Nanobody design against a Planctomycetia RelE/ParE family toxin

The target was a type II toxin-antitoxin system RelE/ParE family toxin from Planctomycetia, possibly a single domain of it.

Target sequence: MFEYEWLEPILDKLTRIYVSLDVPSRDRMAGAVEGFNARLASEPLDVGESRVGGYRVAFVSVLMITFHVNLTTRRVRVTDVIRFGR

Starting nanobody, numbered sequentially along the chain: QVQLVESGGGLVQAGGSLTLSCVASGRPVSKYTIGWFRQAPGKEREFVAAIQRLFGSTNYADSVKGRFTISRDDAKNTVYLQMNSLKPEETAVYYCAAVSRSRSRPRPEYFDYWGQGTQVTVSS

Predicted starting complex, target first:
């Protein structure tokens, strides 16, 4: 129902985090992010916690992911990712 | 900027197979979501298959699922579309396209870079 988008700078950051991990951790993060994307496409308002201005924050594997939900256009944009866990 | 060149099109009988290639240059193909689109005469360009930049996940149009396979070879900087069990209605110009974002629904207007296309003709 919703369309999601990961912007190029955010994908670059995600790639840098991904390559810093050992192989089992890479696999776990990839699976977790794919599950997160599926949730963004279906029920993004059930994902993570609300912030000001339509932004939300979720913790996914070792990541903290910030995203914006536009209810009018039914679009979700991932706007930041940082490594949260060790 | 990335440049894309398709090859592998041609004439094939219905039920036959073809492999299309999309060779990228200028930048690594792994930095892009790569999509295959097709356009039959008098019709709009339509989505066929994509391989996402994010983890190499694949998407297919319902009409080609189970018959077409998209794959990527980073060492050759090339994306392939294996087309099996081809039907006459799949006659079209096939285009390779690239974008550096990841999106849930590949649409032609989301792609920034396009190849010149390769003709596929499926005879009955």
């Amino acid at each position: 129902m919703f369309e999601y988008e990961w912007l190029e700078p955010i994908l670059d950051k995600l790639t840098r985090i991904y390559v810093s991990l050992d192989v089992p951790s890479r696999d776990r993060m990839a699976g977790a992010v794919e599950g997160f994307n599926a949730r963004l496409a279906s029920e993004p308002l059930d994902v993570g916690e609300s912030r000001v201005g339509g932004y939300r924050v979720a913790f996914v594997s070792v990541l903290m992911i910030t995203f914006h939900v536009n209810l009018t256009t039914r679009r979700v944009r991932v706007t930041d990712v940082i490594r949260f866990g060790r | 900027q990335v440049q894309l060149v398709e090859s592998g099109g041609g004439l094939v009988q219905a039920g036959g197979s073809l492999t299309l290639s999309c060779v990228a240059s200028g930048r690594p193909v792994s930095k892009y979501t790569i999509g295959w689109f097709r356009q039959a005469p008098g019709k709009e360009r339509e989505f066929v298959a994509a391989i996402q930049r994010l983890f190499g996940s694949t998407n297919y149009a319902d009409s080609v699922k189970g018959r077409f396979t998209i794959s990527r070879d980073d060492a050759k900087n090339t994306v392939y579309l294996q087309m099996n069990s081809l039907k006459p209605e799949e006659t079209a110009v096939y285009y390779c396209a690239a974008v550096s974002r990841s999106r849930s629904r590949p649409r032609p207007e989301y792609f920034d870079y396009w190849g010149q296309g390769t003709q596929v003709t499926v005879s009955s």

All structures and effects of sequence changes described here were computed, not measured.

Round 1. S104L+Y110W changed two CDR3 residues. Ser104 had rested against target Tyr4 and hydrogen-bonded to its backbone, while Tyr110 had hydrogen-bonded to target Glu3. In this variant, the binder's predicted hold on the target was far weaker, and the parent sequence stayed. The complex could not be modelled reliably. Extra bulk may have disrupted the fit along the target's strand, but this round could not separate the two replacements.

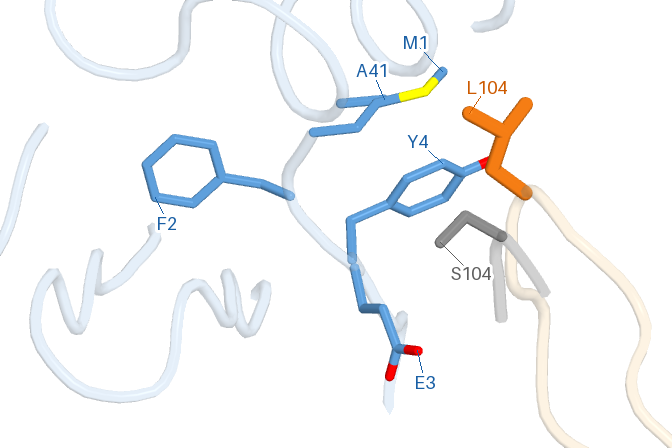
S104L near target Phe2, Glu3 and Tyr4, with the old side chain gray, the new one orange and target residues blue. Only one of the repeated predictions is pictured each time, with dashes for its possible hydrogen bonds; the text counts only contacts that most of the models share.

Round 2. V29I+S102Q paired CDR1 Val29, which had no consistent target contact, with CDR3 Ser102, which had touched target Leu11 and formed a main-chain hydrogen bond with target Trp6. Predicted binding was judged about equivalent, so neither was kept. Ile29 stayed off the target and Gln102 reproduced the serine's contacts, although binder Arg105 lost its salt bridge to target Glu3. A bond between backbones can presumably survive such a side-chain change.

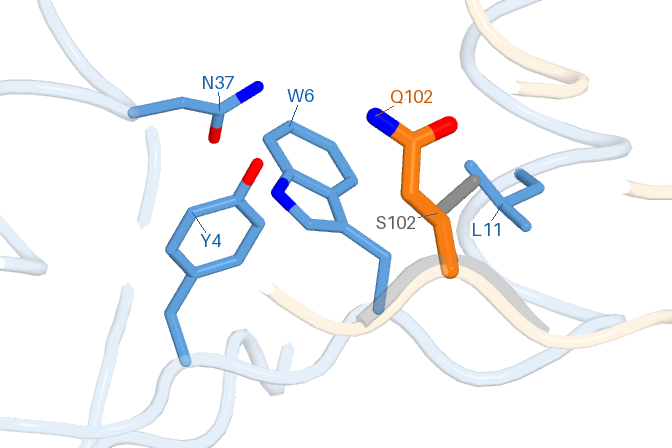
S102Q with target Tyr4, Trp6, Leu11 and Asn37.

Round 3. Y110F removed the hydroxyl from the CDR3 tyrosine that had hydrogen-bonded to target Glu3. The swap was expected to leave an about equally good binder, and the parent sequence was retained. Phe110 only grazed Glu3. The lost bond apparently contributed little, perhaps because binder Arg105 and Arg107 also engaged that glutamate.

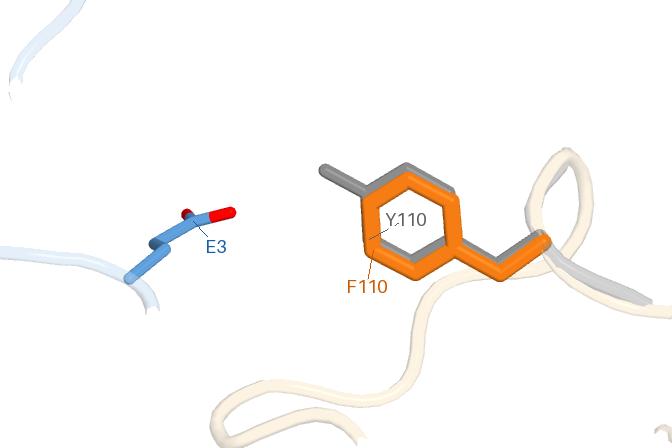
Y110F beside target Glu3.

Round 4. F55W enlarged the CDR2 ring that had lain against Tyr18, Ala30 and Val33 on the target's helices. Modelled engagement persisted essentially unchanged, and Phe55 stayed. Trp55 additionally reached target Leu14 and Glu34, hydrogen-bonding to the latter. Meanwhile, binder Leu54 moved from target Trp6 and Leu11 to Thr15. The site seemed to accept a larger aromatic, with its gains possibly offset by the neighbor's shift.

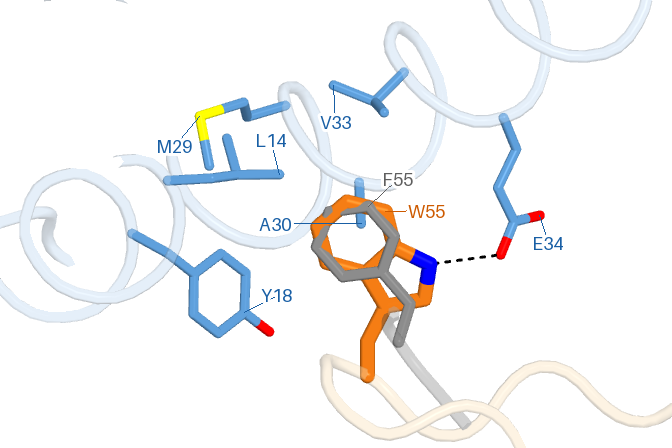
F55W among target Leu14, Tyr18, Ala30, Val33 and Glu34.

Round 5. R101Y replaced a CDR3 arginine that had formed a salt bridge with target Glu5 and leaned on target Leu7. The binder's computed hold was about the same, and the replacement was not adopted. Tyr101 kept the Leu7 contact without the salt bridge, and binder Ser102 lost touch with target Leu11. A positive charge therefore looked dispensable at position 101.

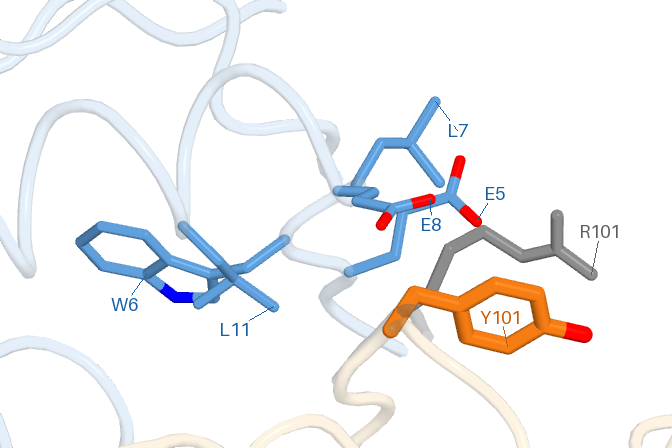
R101Y with target Glu5, Leu7 and Glu8.

Round 6. S100A+S102V made two CDR3 serines nonpolar. Ser100 had touched and hydrogen-bonded to target Glu8, and Ser102 had contacted target Leu11 and the Trp6 backbone. Predicted binding was judged better, and this became the parent sequence. Ala100 still touched Glu8, without the hydrogen bond. Val102 kept the serine's interactions and also nestled against Trp6. Valine favors extended backbones and covers nonpolar surface, a plausible explanation, although the alanine may have contributed too.

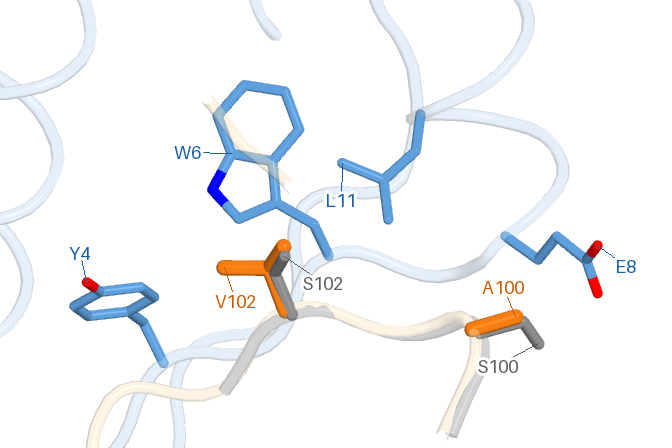
S100A+S102V with target Tyr4, Trp6, Glu8 and Leu11.

Round 7. R53I+L54V altered CDR2, where Arg53 had touched target Leu11 and formed a salt bridge with Asp12, and Leu54 had contacted target Trp6, Leu11 and Leu14. The pair was expected to give a weaker binder and was dropped. Ile53 retained only Leu11, Val54 reached only Leu14, and binder Tyr110 lost a hydrogen bond to target Arg75. The missing charge pair, the shorter reach at 54, or both probably accounted for the decline.

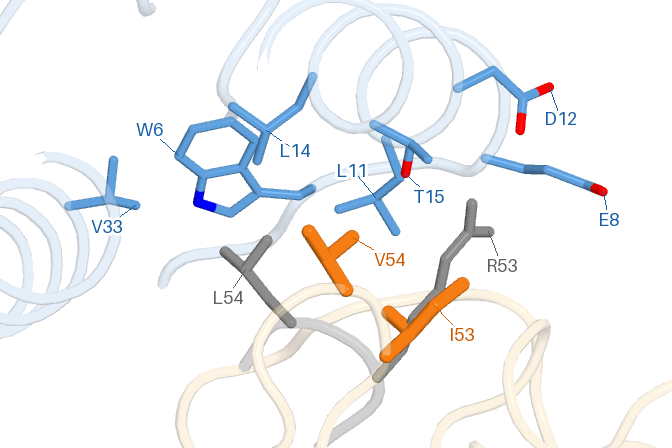
R53I+L54V with target Trp6, Leu11, Asp12 and Leu14.

Round 8. R27I+Y110L replaced CDR1 Arg27, which had a salt bridge to target Glu8, and CDR3 Tyr110, which in this parent sequence hydrogen-bonded to target Glu3 and Arg75. Modelled engagement waned, so the variant was set aside. Neither new residue held a lasting target contact, though binder Leu54 picked up target Val33. Aliphatic side chains cannot supply those polar interactions. Round 3 made the hydroxyl an unlikely sole cause, leaving the arginine or the aromatic ring as suspects.

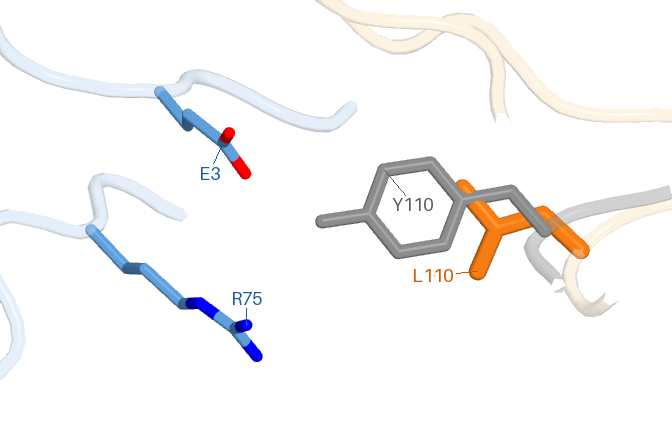
Y110L with target Glu3 and Arg75.

Round 9. V102L+Y110E changed CDR3 Val102, which had sat against target Trp6 and Leu11, and Tyr110, the partner of target Glu3 and Arg75. The predicted hold was weaker, and the parent sequence stood. Leu102 kept the valine's contacts and added target Tyr4, but binder Leu54 lost Trp6. Glu110 found no stable partner, and binder Arg107 came close to the like-charged target Arg75. An acid near Glu3 may have been unwelcome, or the leucine may have crowded its surroundings.

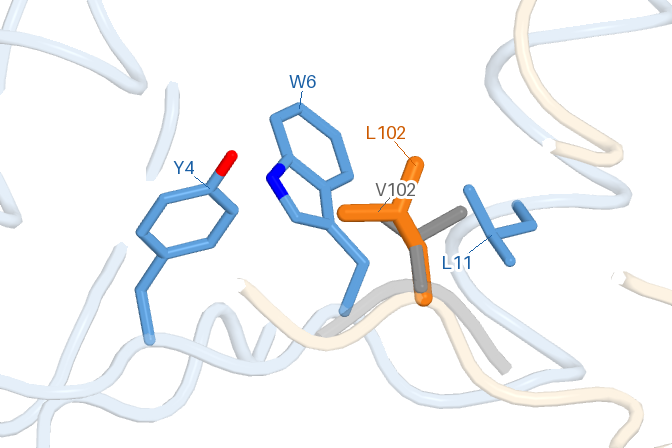
V102L with target Tyr4, Trp6 and Leu11.

Round 10. F55L+V102L combined the same replacement of Val102, beside target Trp6 and Leu11, with one of CDR2 Phe55, which had covered target Tyr18, Ala30, Val33 and Glu34. Computed binding was judged worse, and both were discarded. Leu55 lost Glu34, Leu102 again reached Tyr4, and binder Leu54 traded Trp6 for target Thr15. Binder Arg105 and Tyr110 also lost their bonds to target Glu3 and Arg75, respectively. Reduced aromatic coverage or crowding at 102 could explain the result.

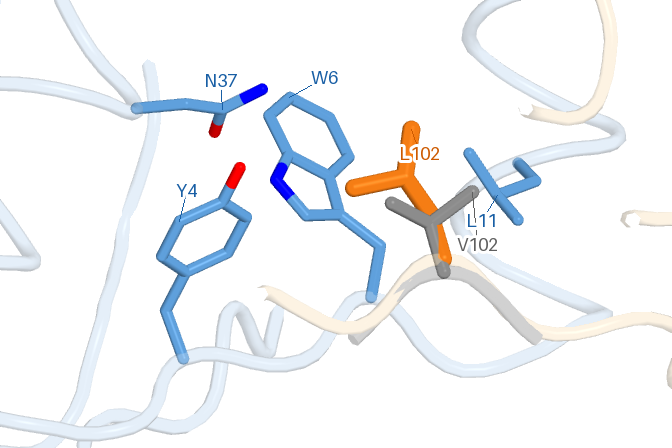
V102L with target Tyr4, Trp6, Leu11 and Asn37.

Round 11. R53D+R101H exchanged CDR2 Arg53, which had engaged target Leu11 and Asp12, and CDR3 Arg101, which here touched only target Leu7. These swaps were predicted to leave a weaker binder and were not carried forward. His101 preserved the Leu7 contact, whereas Asp53 disengaged. Nearby binder contacts rearranged, with Leu54 leaving target Trp6 and Leu11, and Tyr110 lost its bond to target Glu3. Repulsion between Asp53 and the target's Asp12 seemed the likeliest cause, given the earlier tolerance at 101.

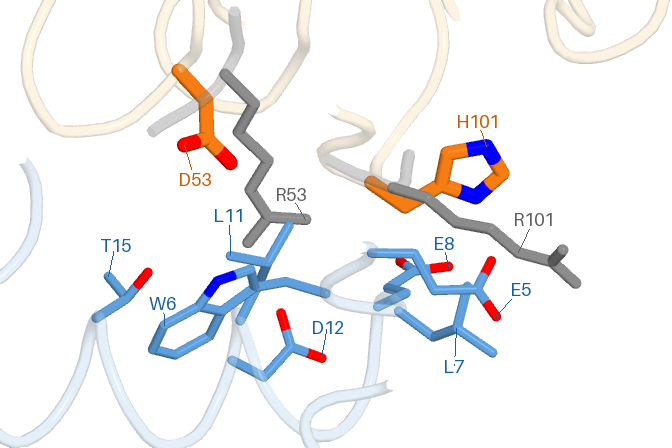
R53D+R101H with target Glu5, Leu7, Leu11 and Asp12.

Round 12. R103G removed a CDR3 side chain that had lain along target Glu5 and formed a salt bridge with it. Predicted engagement fell, and Arg103 was kept. Gly103 merely brushed target Tyr4 and Glu5, and binder Leu54 lost target Trp6. This single replacement suggested that the arginine mattered, through its charge and contact surface or because glycine loosened a stretch that paired with the target's backbone.

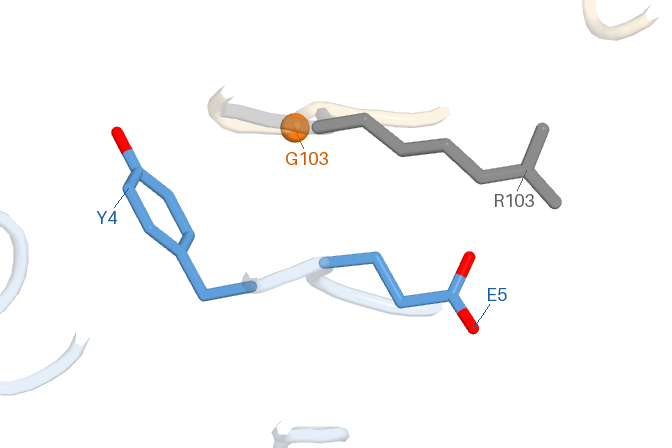
R103G beside target Tyr4 and Glu5.

Round 13. P106F replaced a CDR3 proline that had made no persistent contact with the target. The binder's predicted hold was far stronger, and the variant became the parent sequence. Phe106 also stayed clear of the target, and binder Tyr110 even lost its bond to target Arg75, so the contacts did not explain the gain. Removing proline's backbone constraint, or adding a ring that supported the loop internally, might have favored the bound shape.

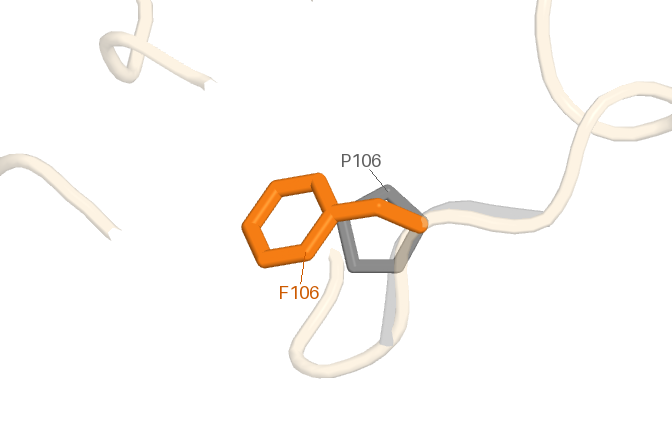
P106F, with no target residue near enough to be drawn.

Round 14. V99D+R101N changed CDR3 Val99, which had no regular target contact, and Arg101, which in this parent sequence touched target Leu7 and formed a salt bridge with Glu5. Modelled binding was judged better, and both replacements were carried forward. Asp99 remained off the target, while Asn101 kept Leu7 and hydrogen-bonded to the backbone of target Glu8. Binder Tyr110 regained target Arg75, and binder Arg103 lay less closely against Glu5 but kept its salt bridge. The short amide may have suited the start of the target's helix, though an indirect effect of Asp99 was also possible.

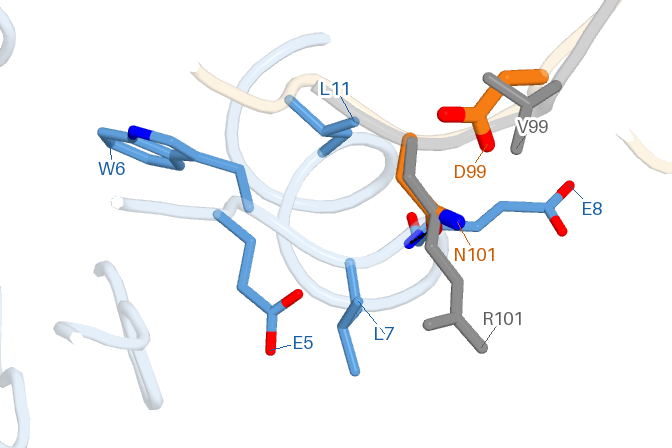
V99D+R101N with target Glu5, Leu7 and Glu8.

Round 15. S104T added a methyl group to the CDR3 serine that had touched target Tyr4 and hydrogen-bonded to its backbone. The swap was expected to leave a far weaker binder, so Ser104 stayed. Thr104 preserved that bonding and also touched target Glu3, while binder Val102 lost its side-chain fit against target Trp6. Those modest changes hardly explained so large a drop. Branching next to the backbone may have strained a closely fitted position.

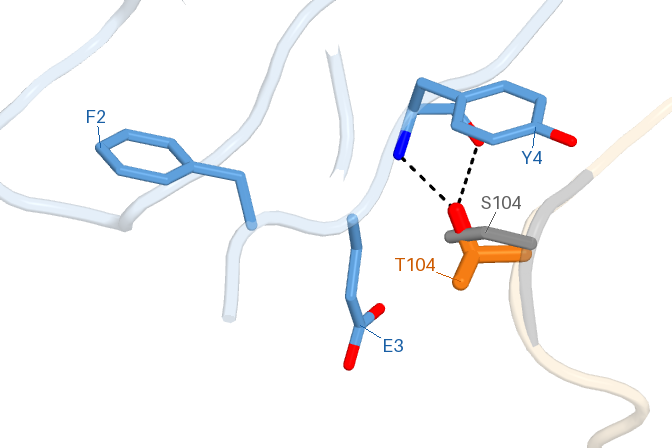
S104T with target Phe2, Glu3 and Tyr4.

Round 16. S104L, this time alone, replaced the same serine bonded to the target's Tyr4 backbone. Computed engagement waned sharply, and the parent sequence was retained. Leu104 still touched Tyr4, but the hydrogen bonding, even between the main chains, disappeared, as did the bond from binder Tyr110 to target Arg75. A bulky nonpolar side chain probably prevented the backbones from pairing, which could also account for round 1.

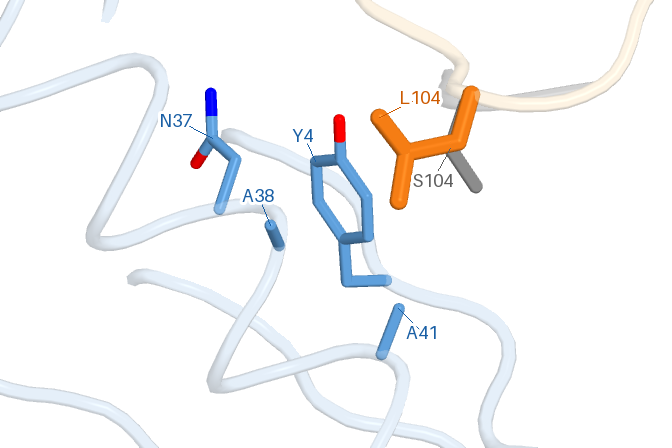
S104L with target Tyr4, Asn37, Ala38 and Ala41, the old binder overlaid on the new pose.

Round 17. R53T+N101M replaced CDR2 Arg53, the partner of target Leu11 and Asp12, and CDR3 Asn101, which had touched target Leu7 and bonded to the Glu8 backbone. The predicted hold was far weaker, and neither was kept. Thr53 only skimmed Leu11, Met101 retained just Leu7, and binder Tyr110 lost target Arg75. Giving up polar anchors to the same helix from both loops was a likely reason, though their shares could not be separated.

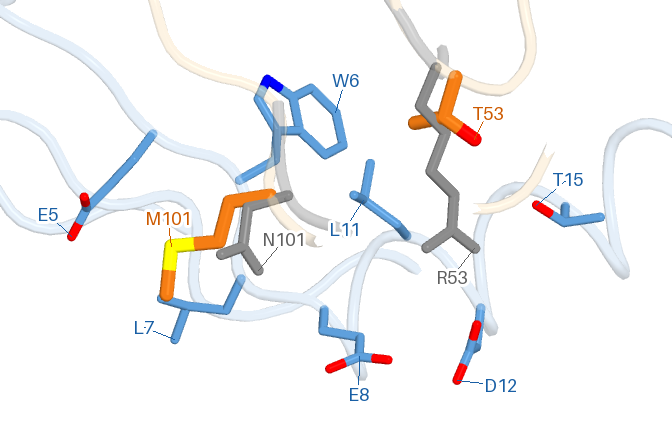
R53T+N101M with target Leu7, Glu8, Leu11 and Asp12.

Round 18. F55Y+S104N altered CDR2 Phe55, by then contacting target Leu14, Tyr18, Ala30, Val33 and Glu34, and CDR3 Ser104, bonded to target Tyr4. Predicted binding was judged worse, and the parent sequence stood. Tyr55 lost Leu14 and Glu34. Asn104 preserved the Tyr4 interactions, touched target Glu3 and hydrogen-bonded to the target's Phe2 backbone. The drop was smaller than with threonine or leucine at 104, so asparagine may have fitted less badly, while the new hydroxyl at 55 may have been awkward on a largely nonpolar patch.

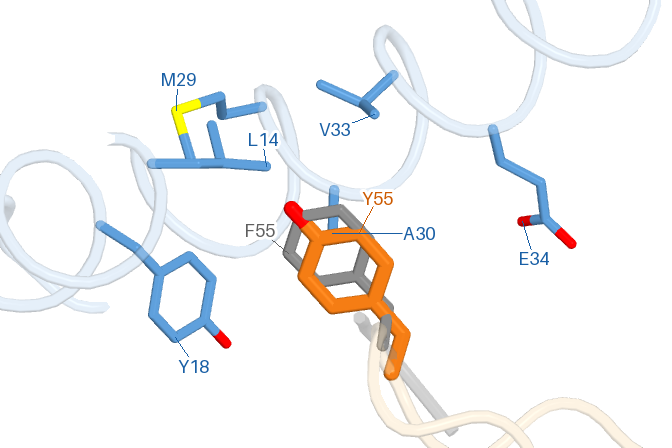
F55Y among target Leu14, Tyr18, Ala30, Val33 and Glu34.

Round 19. L54Q+F55L changed adjacent CDR2 residues. Leu54 had touched target Leu14, and Phe55 had spanned target Leu14, Tyr18, Ala30, Val33 and Glu34. The pair was expected to make a weaker binder and was not adopted. Gln54 hydrogen-bonded to target Thr15 and binder Arg53 gained a salt bridge to target Glu8, but Leu55 touched only Ala30. The new polar interactions apparently failed to compensate for the lost hydrophobic coverage.

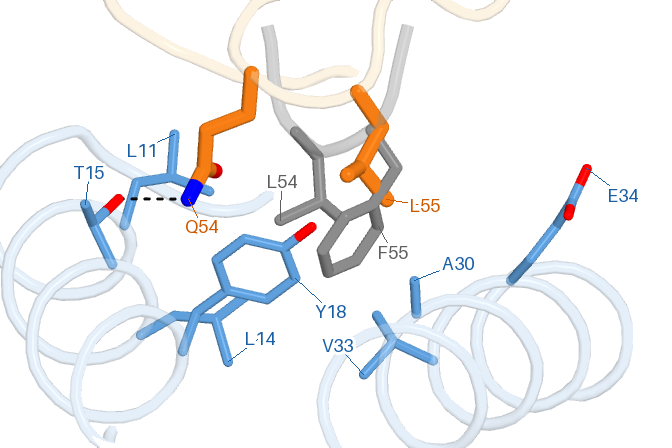
L54Q+F55L with target Leu14, Thr15, Tyr18, Ala30 and Val33.

The best design was the round 14 variant, carrying V99D+S100A+R101N+S102V+P106F. It was predicted to bind far better than the starting nanobody, with a confidently modelled interface.

Final sequence: QVQLVESGGGLVQAGGSLTLSCVASGRPVSKYTIGWFRQAPGKEREFVAAIQRLFGSTNYADSVKGRFTISRDDAKNTVYLQMNSLKPEETAVYYCAADANVRSRFRPEYFDYWGQGTQVTVSS

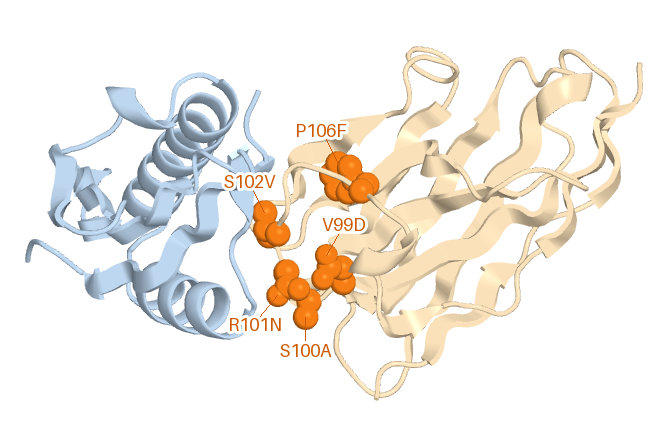
The final complex, with the target pale blue, the binder pale orange and side chains that differ from the start as orange spheres.

Overall, the predictions favored a CDR3 that paired its backbone with target Tyr4 and Trp6, using a small, polar, unbranched serine at binder position 104 and a compact valine at 102. Alanine at 100 and asparagine at 101 suited target Leu7 and Glu8, although each arrived with another replacement. The clearest isolated gain came from phenylalanine in place of proline at 106, outside the contact surface.

On the target's helices, the models favored an aromatic at binder position 55, with phenylalanine and tryptophan about equal, and leucine beside it at 54. The target's acids were met by binder arginines: Arg27 for Glu8, Arg53 for Asp12, Arg103 for Glu5, and Arg105 and Arg107 for Glu3. Of those, only Arg103 was tested alone. Binder Ser57 hydrogen-bonded to target Glu34 but was never varied, and position 110 tolerated phenylalanine as well as tyrosine.

The predictions argued most directly against threonine or leucine at 104 and glycine at 103. Paired replacements also counted against losing Arg27 or Arg53, placing acids at 53 or 110, and using leucine at 55 or 102. Additional contacts alone were no guarantee of better predicted binding.